# Tuning a minibinder against a Bartonella SLH domain-containing protein

The target is an SLH domain-containing protein from Bartonella, or possibly a single domain of it.

Target sequence: MATWEKNGVTDFTEIGKALLECGMPTPYDVDPESRKLSYNAIATIEACMVQAGFRDKVGGGTWCENHKAEDLLICRPGAVVPQRSVKKRLNSPFCKKYKNSRKCQP

Starting minibinder, 87 residues: MFKYKIKITFSNGSIVEIETDDKLLIPIMFQIIMDILIAMNVKKLKNGKFEYSGSYSELIKQIRKELEEFKNEHPDKKISIRFILKN

Folding the sequences together gives this model.
């Protein structure tokens, strides 16, 4: 669980959009749908958020740093980090269920 | 009166209280509140209360905004949100 910011600003609507665009099934990591994610998927979402210019305000290291023993594919040198995708957000389980959420507007 | 409750108490006497009949919403609403407290650098005291060095009016406003959005996402659920603001 992490609190993100971009350019010193914490906007939860924009954070939620970015999380969904980076592959989160819902914007809440305690949601049962989000808890199904593999360690590699979690690290991938984290890397995508950082690439998009978000910074994690809460310390404790990256998923890759905390799970070195797992040898995750995304944590290897040269791994390709996916970019944010509006299509992925709009097709997420969250946006399929909550079409009127501010996080689900194009 | 609903069966499941979150109560957040601040050192200045302000309170955020949520009630719901769906226990599965409790972890999510708690995460929403905690993420806001972290983002606004609110300190958790040893007595379980929270202390904010800035405007409690602005803190409660942010909590209200996000919790009301969550409630609007779940129109089929019974959710009661109450705020007591002290200055």
């Amino acid at each position: 669980m992490a609190t993100w910011e971009k350019n010193g600003v914490t906007d939860f609507t924009e954070i939620g959009k970015a999380l969904l665009e980076c592959g989160m099934p819902t914007p809440y990591d305690v949601d049962p749908e989000s808890r199904k994610l593999s360690y590699n998927a979690i690290a991938t979402i984290e890397a995508c958020m950082v690439q998009a210019g978000f910074r994690d305000k809460v310390g404790g290291g990256t998923w890759c740093e905390n799970h070195k023993a797992e040898d995750l594919l995304i944590c290897r040198p040269g791994a390709v980090v996916p970019q944010r995708s509006v299509k992925k957000r709009l097709n997420s389980p969250f946006c399929k269920k909550y079409k009127n959420s501010r996080k689900c507007q194009p | 009166m609903f069966k499941y409750k979150i109560k957040i108490t601040f050192s200045n006497g302000s309170i955020v209280e949520i009630e719901t009949d769906d226990k599965l919403l409790i972890p999510i609403m708690f995460q929403i509140i905690m993420d806001i407290l972290i983002a606004m650098n609110v300190k958790k005291l040893k007595n379980g209360k929270f202390e904010y060095s800035g405007s409690y009016s602005e803190l409660i406003k942010q909590i209200r905004k996000e919790l009301e959005e969550f409630k609007n996402e779940h129109p089929d659920k019974k959710i009661s949100i109450r705020f007591i603001l002290k200055n």

The site is mostly loop. It takes in the target's N-terminus, the helical Phe12, the stretch from Tyr28 to Asp31, and another from Tyr98 to Arg102. The binder approaches with two helices, the first lying along target Tyr28 and Val30, the second reaching target Tyr98 and Arg102.

All structures and binding effects here are computed, and none is measured at the bench. Each candidate is made from the best design so far, and its mutations carry forward only if it improves on that design.

## 1. Asp35 to Tyr, Glu73 to Ile

The binder takes Asp35 to Tyr and Glu73 to Ile, and predicted binding is about unchanged. On the first helix, Asp35 only grazes the target, whereas the tyrosine rests against target Thr3, Phe12 and Ile15 and hydrogen-bonds to the Trp4 backbone. On the second, Ile73 keeps the glutamate's packing but loses its hydrogen bond to target Ser101 and salt bridge to Lys103. Gain and loss may cancel.

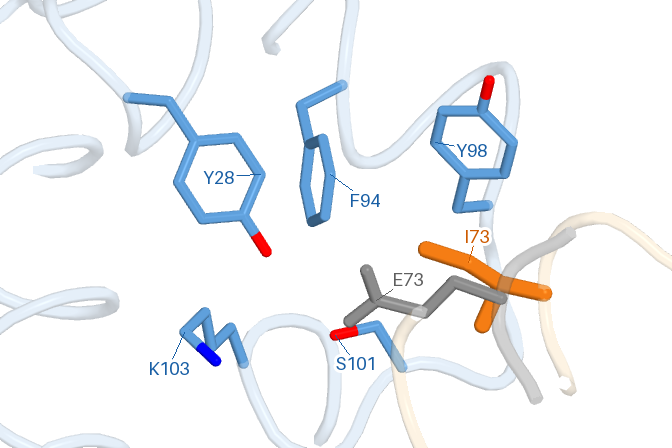
Binder Glu73 (gray) to Ile (orange), with target Phe94, Tyr98, Ser101 and Lys103 in blue. The close-ups each come from a single predicted structure, whose polar contacts are dashed; the text goes by what most predictions agree on, which may be fewer bonds.

## 2. Ile28 to Trp, His74 to Arg

Following Ile28 to Trp and His74 to Arg, predicted affinity decreases. Binder Ile28 nestles among target Tyr28, Val30 and Asp31, and His74, just past the second helix, hydrogen-bonds to target Tyr98. The mutant cannot be placed reliably, so its contacts are unknown. Tryptophan may be too bulky, but either mutation could be responsible.

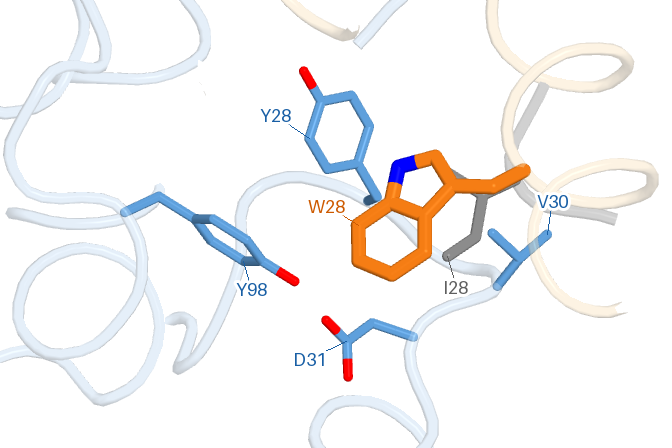
Ile28 to Trp, beside target Tyr28, Val30, Asp31 and Tyr98.

## 3. Ala39 to Ser, Leu85 to Lys

After Ala39 to Ser and Leu85 to Lys, the binder is expected to bind much as before. Position 39, on the first helix, trades a backbone hydrogen bond with target Lys57 for contact with Thr10. Position 85 lies in a loop and has no lasting target contact either way.

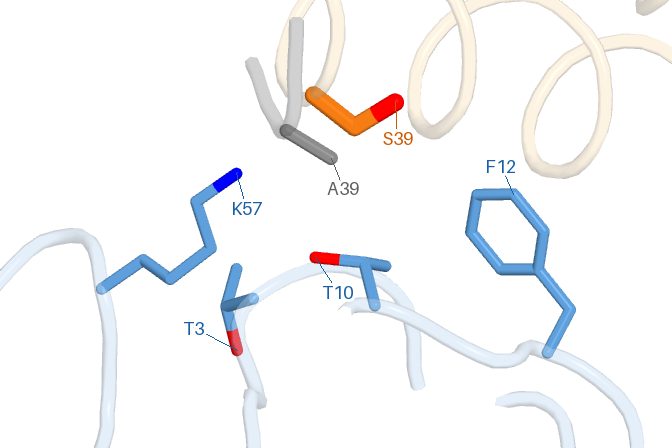
Ala39 to Ser, near target Thr3, Thr10, Phe12 and Lys57.

## 4. Ile36 to Phe, Glu73 to Leu

The binder with Ile36 to Phe and Glu73 to Leu is a weaker predicted hit than the best design so far. No dependable complex emerges. Since the similar isoleucine at 73 is tolerated in candidate 1, suspicion leans toward position 36, where a ring might crowd target Phe12, though neither mutation is tested alone.

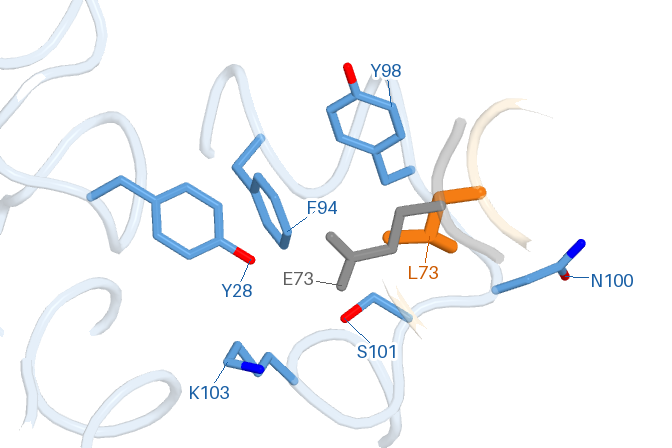
Glu73 to Leu, with target Phe94, Tyr98, Ser101 and Lys103.

## 5. Gln31 to Tyr, His74 to Leu

With Gln31 to Tyr and His74 to Leu, the binder shows a large loss in computed affinity. Gln31, on the first helix, hydrogen-bonds to the backbone of target Asp29 and Val30. Tyrosine is unlikely to match that geometry, and leucine cannot replace His74's hydrogen bond to target Tyr98. This is inference, because the mutant's placement is uncertain.

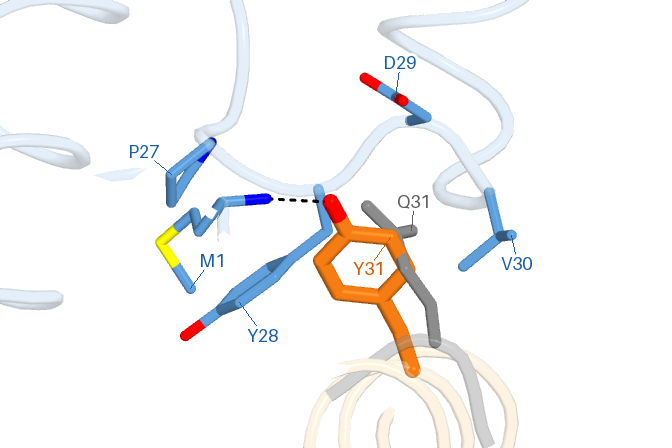
Gln31 to Tyr, facing target Met1, Tyr28, Asp29 and Val30.

## 6. Pro27 to Leu, Lys46 to Pro

The mutations are Pro27 to Leu and Lys46 to Pro, and modelled binding hardly moves. On the binder's first helix, Leu27 touches target Val30 as the proline does, finding no additional partner. Loop position 46 stays out of the interface.

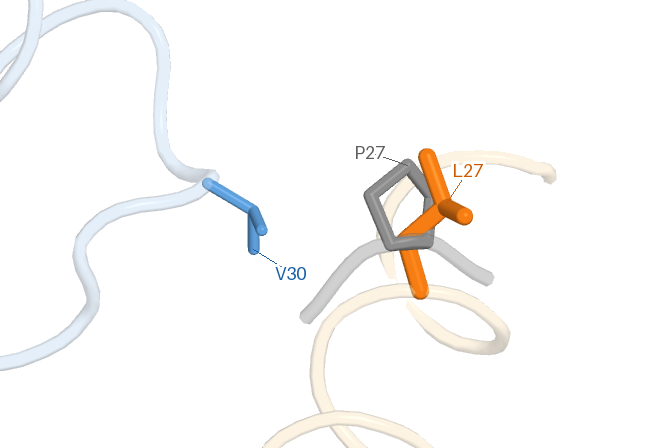
Binder Pro27 to Leu, next to target Val30.

## 7. Gln31 to Glu

Following Gln31 to Glu alone, predicted affinity is maintained. Glutamate has nearly the shape of glutamine and keeps the hydrogen bonds to the backbone of target Asp29 and Val30. A carboxylate is a good acceptor for backbone amides, but it also sits near the negative Asp29 side chain, which may offset any benefit.

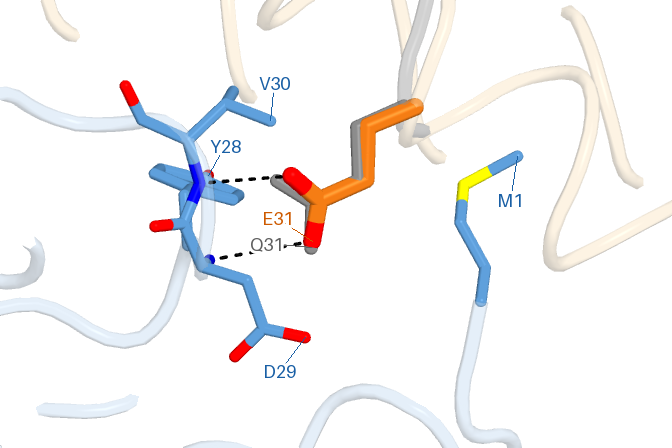
Gln31 to Glu, with target Met1, Tyr28, Asp29 and Val30.

## 8. Lys44 to Pro

After Lys44 to Pro, the binder is predicted to bind as before. Proline often disturbs a strand, but this position on the third strand has no stable target contact with either side chain, which may explain the indifference.

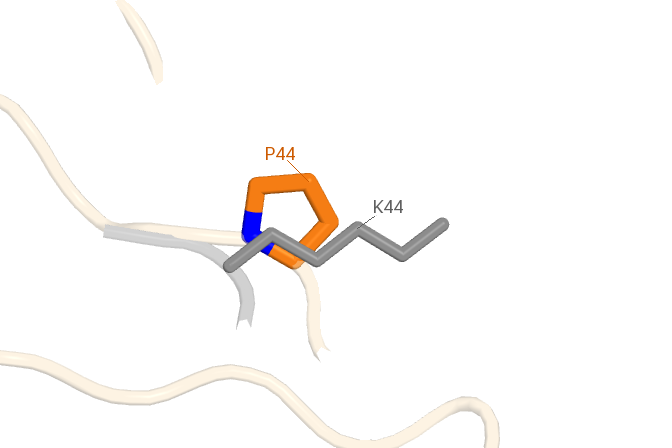
Lys44 to Pro, with no target residue close enough to draw.

## 9. Ile36 to Val, Glu69 to Gln

The binder with Ile36 to Val and Glu69 to Gln is a comparable predicted hit, so the starting design remains the best so far. The smaller Val36 still reaches target Phe12. On the second helix, Gln69 stays against target Arg102 but gives up the salt bridge and backbone hydrogen bond that glutamate makes there.

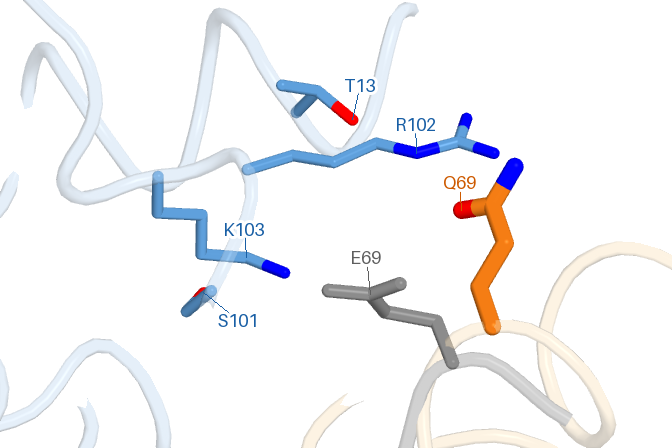
Glu69 to Gln, near target Ser101, Arg102 and Lys103.

## 10. Gln31 to Leu, His74 to Tyr

With Gln31 to Leu and His74 to Tyr, the binder shows a loss in predicted affinity. Its position on the target is unresolved. Leucine's side chain cannot hydrogen-bond to the backbone of target Asp29 and Val30, a plausible cause, but the larger ring at 74 may contribute too.

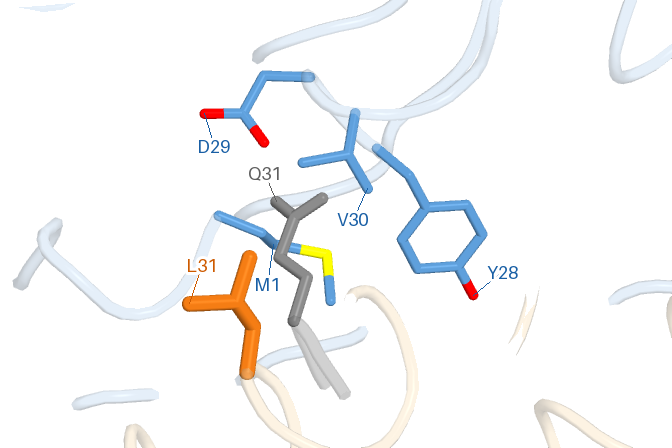
Gln31 to Leu, beside target Met1, Tyr28, Asp29 and Val30.

## 11. Ile36 to Val

The binder takes Ile36 to Val alone, and predicted binding improves, making this the best design so far. Both side chains touch target Phe12, so the contacts do not explain the gain; shedding a carbon may let the helix settle more comfortably. The comparison suggests that Gln69 cancels this benefit in candidate 9.

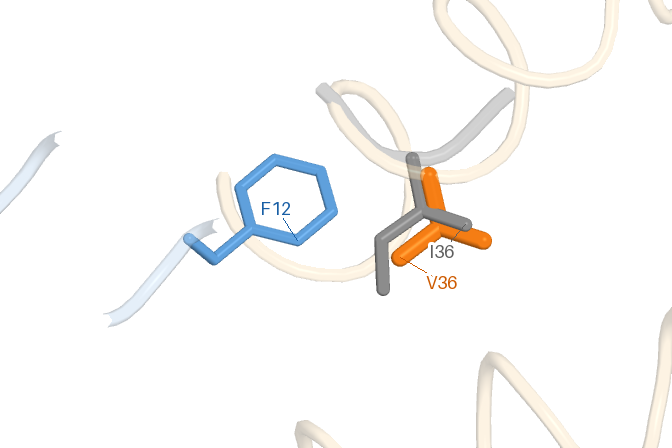
Ile36 to Val, next to target Phe12.

## 12. Pro27 to Ala, Phe30 to Gly

Following Pro27 to Ala and Phe30 to Gly, predicted affinity increases, and both mutations join Val36. Binder Ala27 keeps the contact with target Val30, while binder position 30 has no steady partner before or after. Other contacts shift: binder Leu24 meets target Asp31 in place of binder Ile28, and Glu73 hydrogen-bonds to the target Arg102 backbone. The first helix may be reseating, through either mutation or both.

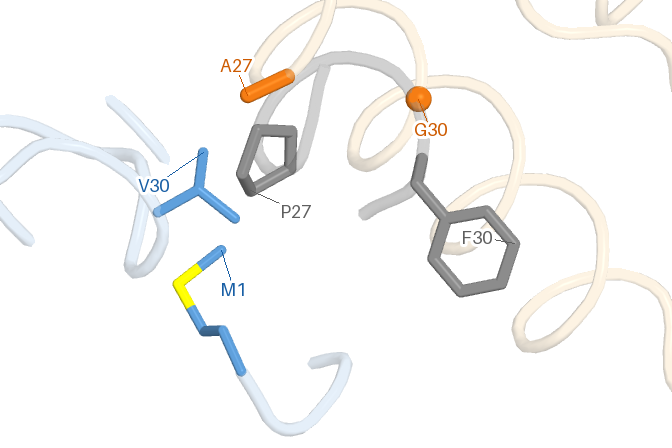
Binder Pro27 to Ala and Phe30 to Gly, with target Met1 and Val30.

## 13. Gln31 to Glu, Ala39 to Leu

After Gln31 to Glu and Ala39 to Leu, the binder is expected to bind more tightly, and both are kept. Glu31 preserves the backbone hydrogen bonds to target Asp29 and Val30. Ala39 by now touches only target Thr10, whereas leucine extends to Phe12 as well, and binder Leu25 picks up target Tyr98. Glu31 is neutral in candidate 7, which hints at leucine's hydrophobic reach, although the background has since changed.

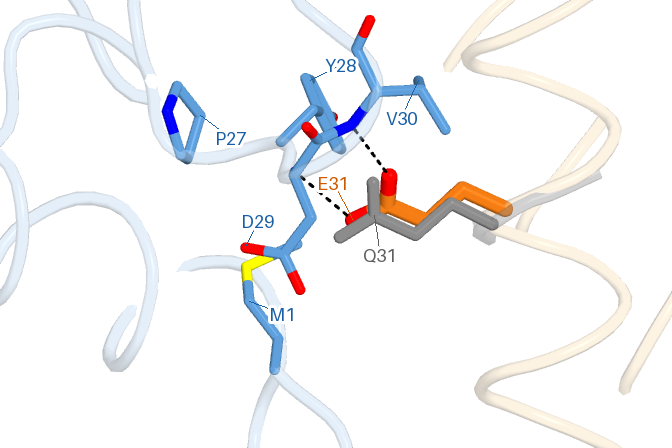
Gln31 to Glu, facing target Tyr28, Asp29 and Val30.

## 14. Ala27 to Met, Val36 to Leu

The binder with Ala27 to Met and Val36 to Leu is a weaker predicted hit than the best design so far. Met27 still meets target Val30, and Leu36 presses on target Phe12, which valine now only brushes. However, binder Leu24, Leu25 and Ile38 lose target Asp31, Tyr98 and Ala2, respectively. Other contacts form, so the added bulk may shift the helix into a poorer fit.

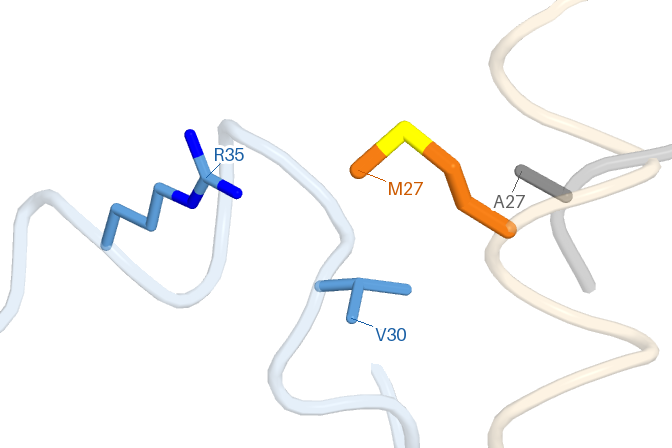
Ala27 to Met, near target Val30 and Arg35.

## 15. Glu73 to Asn, His74 to Trp

With Glu73 to Asn and His74 to Trp, the binder shows a large loss in modelled affinity. Glu73 lies along target Ser101 and Arg102 and hydrogen-bonds to the latter's backbone. The shorter asparagine loses all this and touches Tyr98 instead. Trp74 stays on target Tyr98, but binder Leu25 leaves it. Lost reach and crowding around that ring could both contribute.

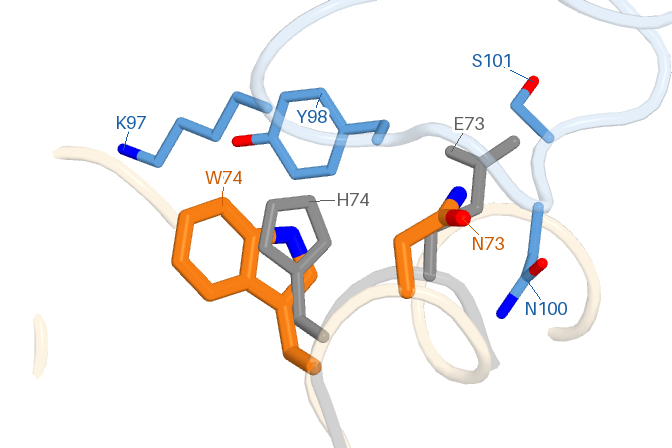
Glu73 to Asn and His74 to Trp near target Tyr98, Asn100 and Ser101, with the old binder laid onto the new pose.

## 16. Leu24 to Ile

The sole mutation is Leu24 to Ile, and predicted binding declines. Early in the first helix, leucine spans target Asp31 and Tyr98, linking two loops of the site. Isoleucine touches only target Pro32. The two are the same size and similarly hydrophobic, so the position of the branch probably matters.

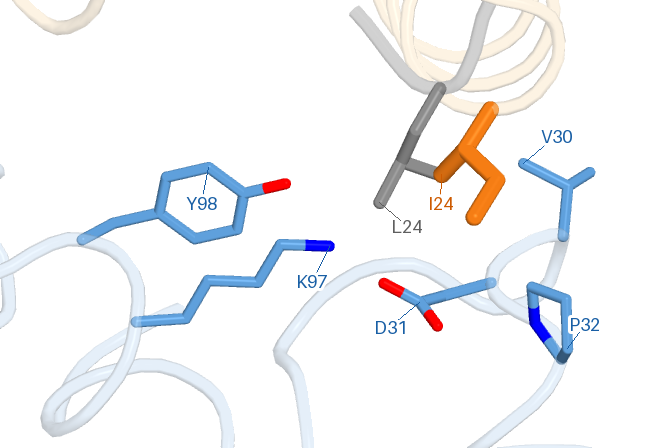
Leu24 to Ile, among target Asp31, Pro32, Lys97 and Tyr98.

## 17. Glu69 to Tyr

Following Glu69 to Tyr, computed affinity holds about level, and the mutation is not kept. The salt bridge to target Arg102 gives way to a ring resting against that arginine. Packing can apparently stand in for charge pairing here.

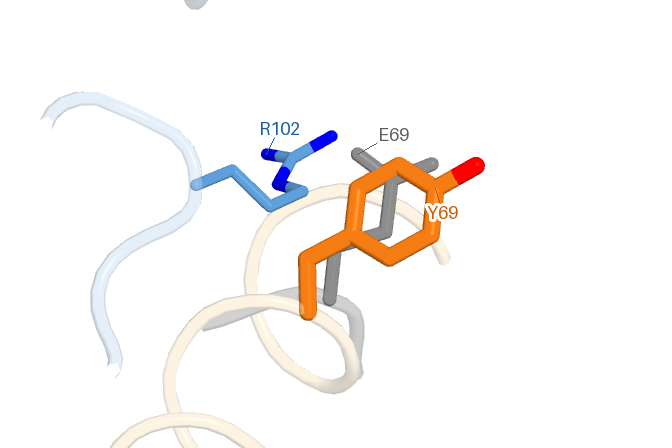
Glu69 to Tyr, beside target Arg102.

## 18. Leu24 to Ile, Ile32 to Gln

After Leu24 to Ile and Ile32 to Gln, the binder is predicted to bind more loosely. Gln32 hydrogen-bonds to target Tyr28, which Ile32 only skims, and binder Asp35 gains hydrogen bonds to the target's N-terminal backbone. Yet Ile24 scarcely reaches target Asp31 or Tyr98. Given candidate 16, that loss probably outweighs the new polar contacts.

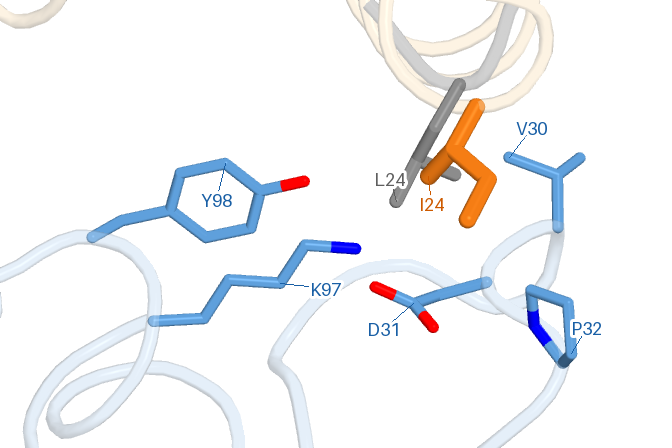
Leu24 to Ile, with target Val30, Asp31, Pro32, Lys97 and Tyr98.

## 19. Ile6 to Glu, Glu69 to Leu

The binder with Ile6 to Glu and Glu69 to Leu is a stronger predicted hit, and both mutations are kept. Leu69 replaces the salt bridge with packing against target Arg102, plausibly along its aliphatic stem, and binder Asp35 gains a hydrogen bond to the target Ala2 backbone. Position 6, on the first strand, stays clear of the target, though an indirect contribution cannot be excluded.

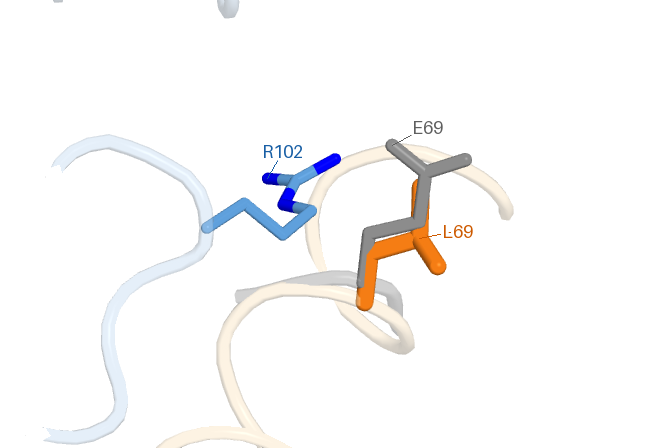
Glu69 to Leu, next to target Arg102.

## What this target wants from a binder

Candidate 19 is the best overall and is predicted to bind far better than the start. It carries Ile6 to Glu, Pro27 to Ala, Phe30 to Gly, Gln31 to Glu, Ile36 to Val, Ala39 to Leu and Glu69 to Leu.

Final sequence: MFKYKEKITFSNGSIVEIETDDKLLIAIMGEIIMDVLILMNVKKLKNGKFEYSGSYSELIKQIRKELELFKNEHPDKKISIRFILKN

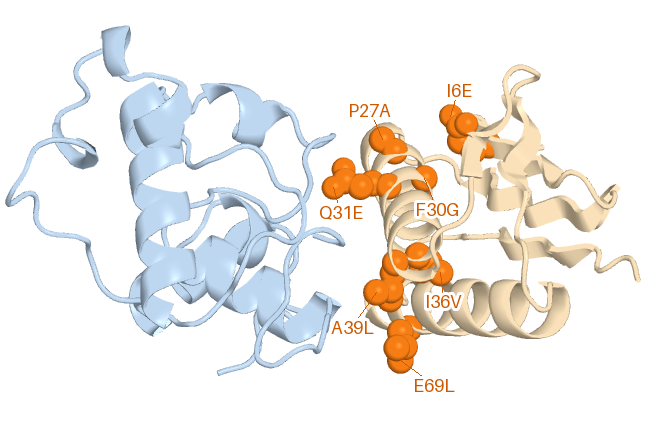
The final complex, with the target pale blue, the binder pale orange and side chains that differ from the start as orange spheres.

On the binder's first helix, the predictions favor glutamate or glutamine at 31, hydrogen-bonded to the backbone of target Asp29 and Val30. Around it they favor closely fitted nonpolar residues: leucine at 24 bridging target Asp31 and Tyr98, isoleucine at 28 against target Tyr28, valine at 36, and leucine at 39 over target Thr10 and Phe12. Small residues at 27 and 30 do well as a pair, and Asp35 holds the target's N-terminal backbone.

Along the second helix and just beyond, they favor glutamate at 73 reaching target Arg102 and histidine at 74 against target Tyr98. Position 69 needs no charge, since leucine or tyrosine can lie against Arg102, although glutamine appears less suitable.

The predictions argue against isoleucine at 24. More tentatively, because these mutations come in pairs, they disfavor bulk at 28 or 36, leucine or tyrosine at 31, asparagine at 73, and replacing His74. Added contacts often bring no predicted gain, and the favored side chains are those that fit while preserving the hydrogen bonds to the target's backbone.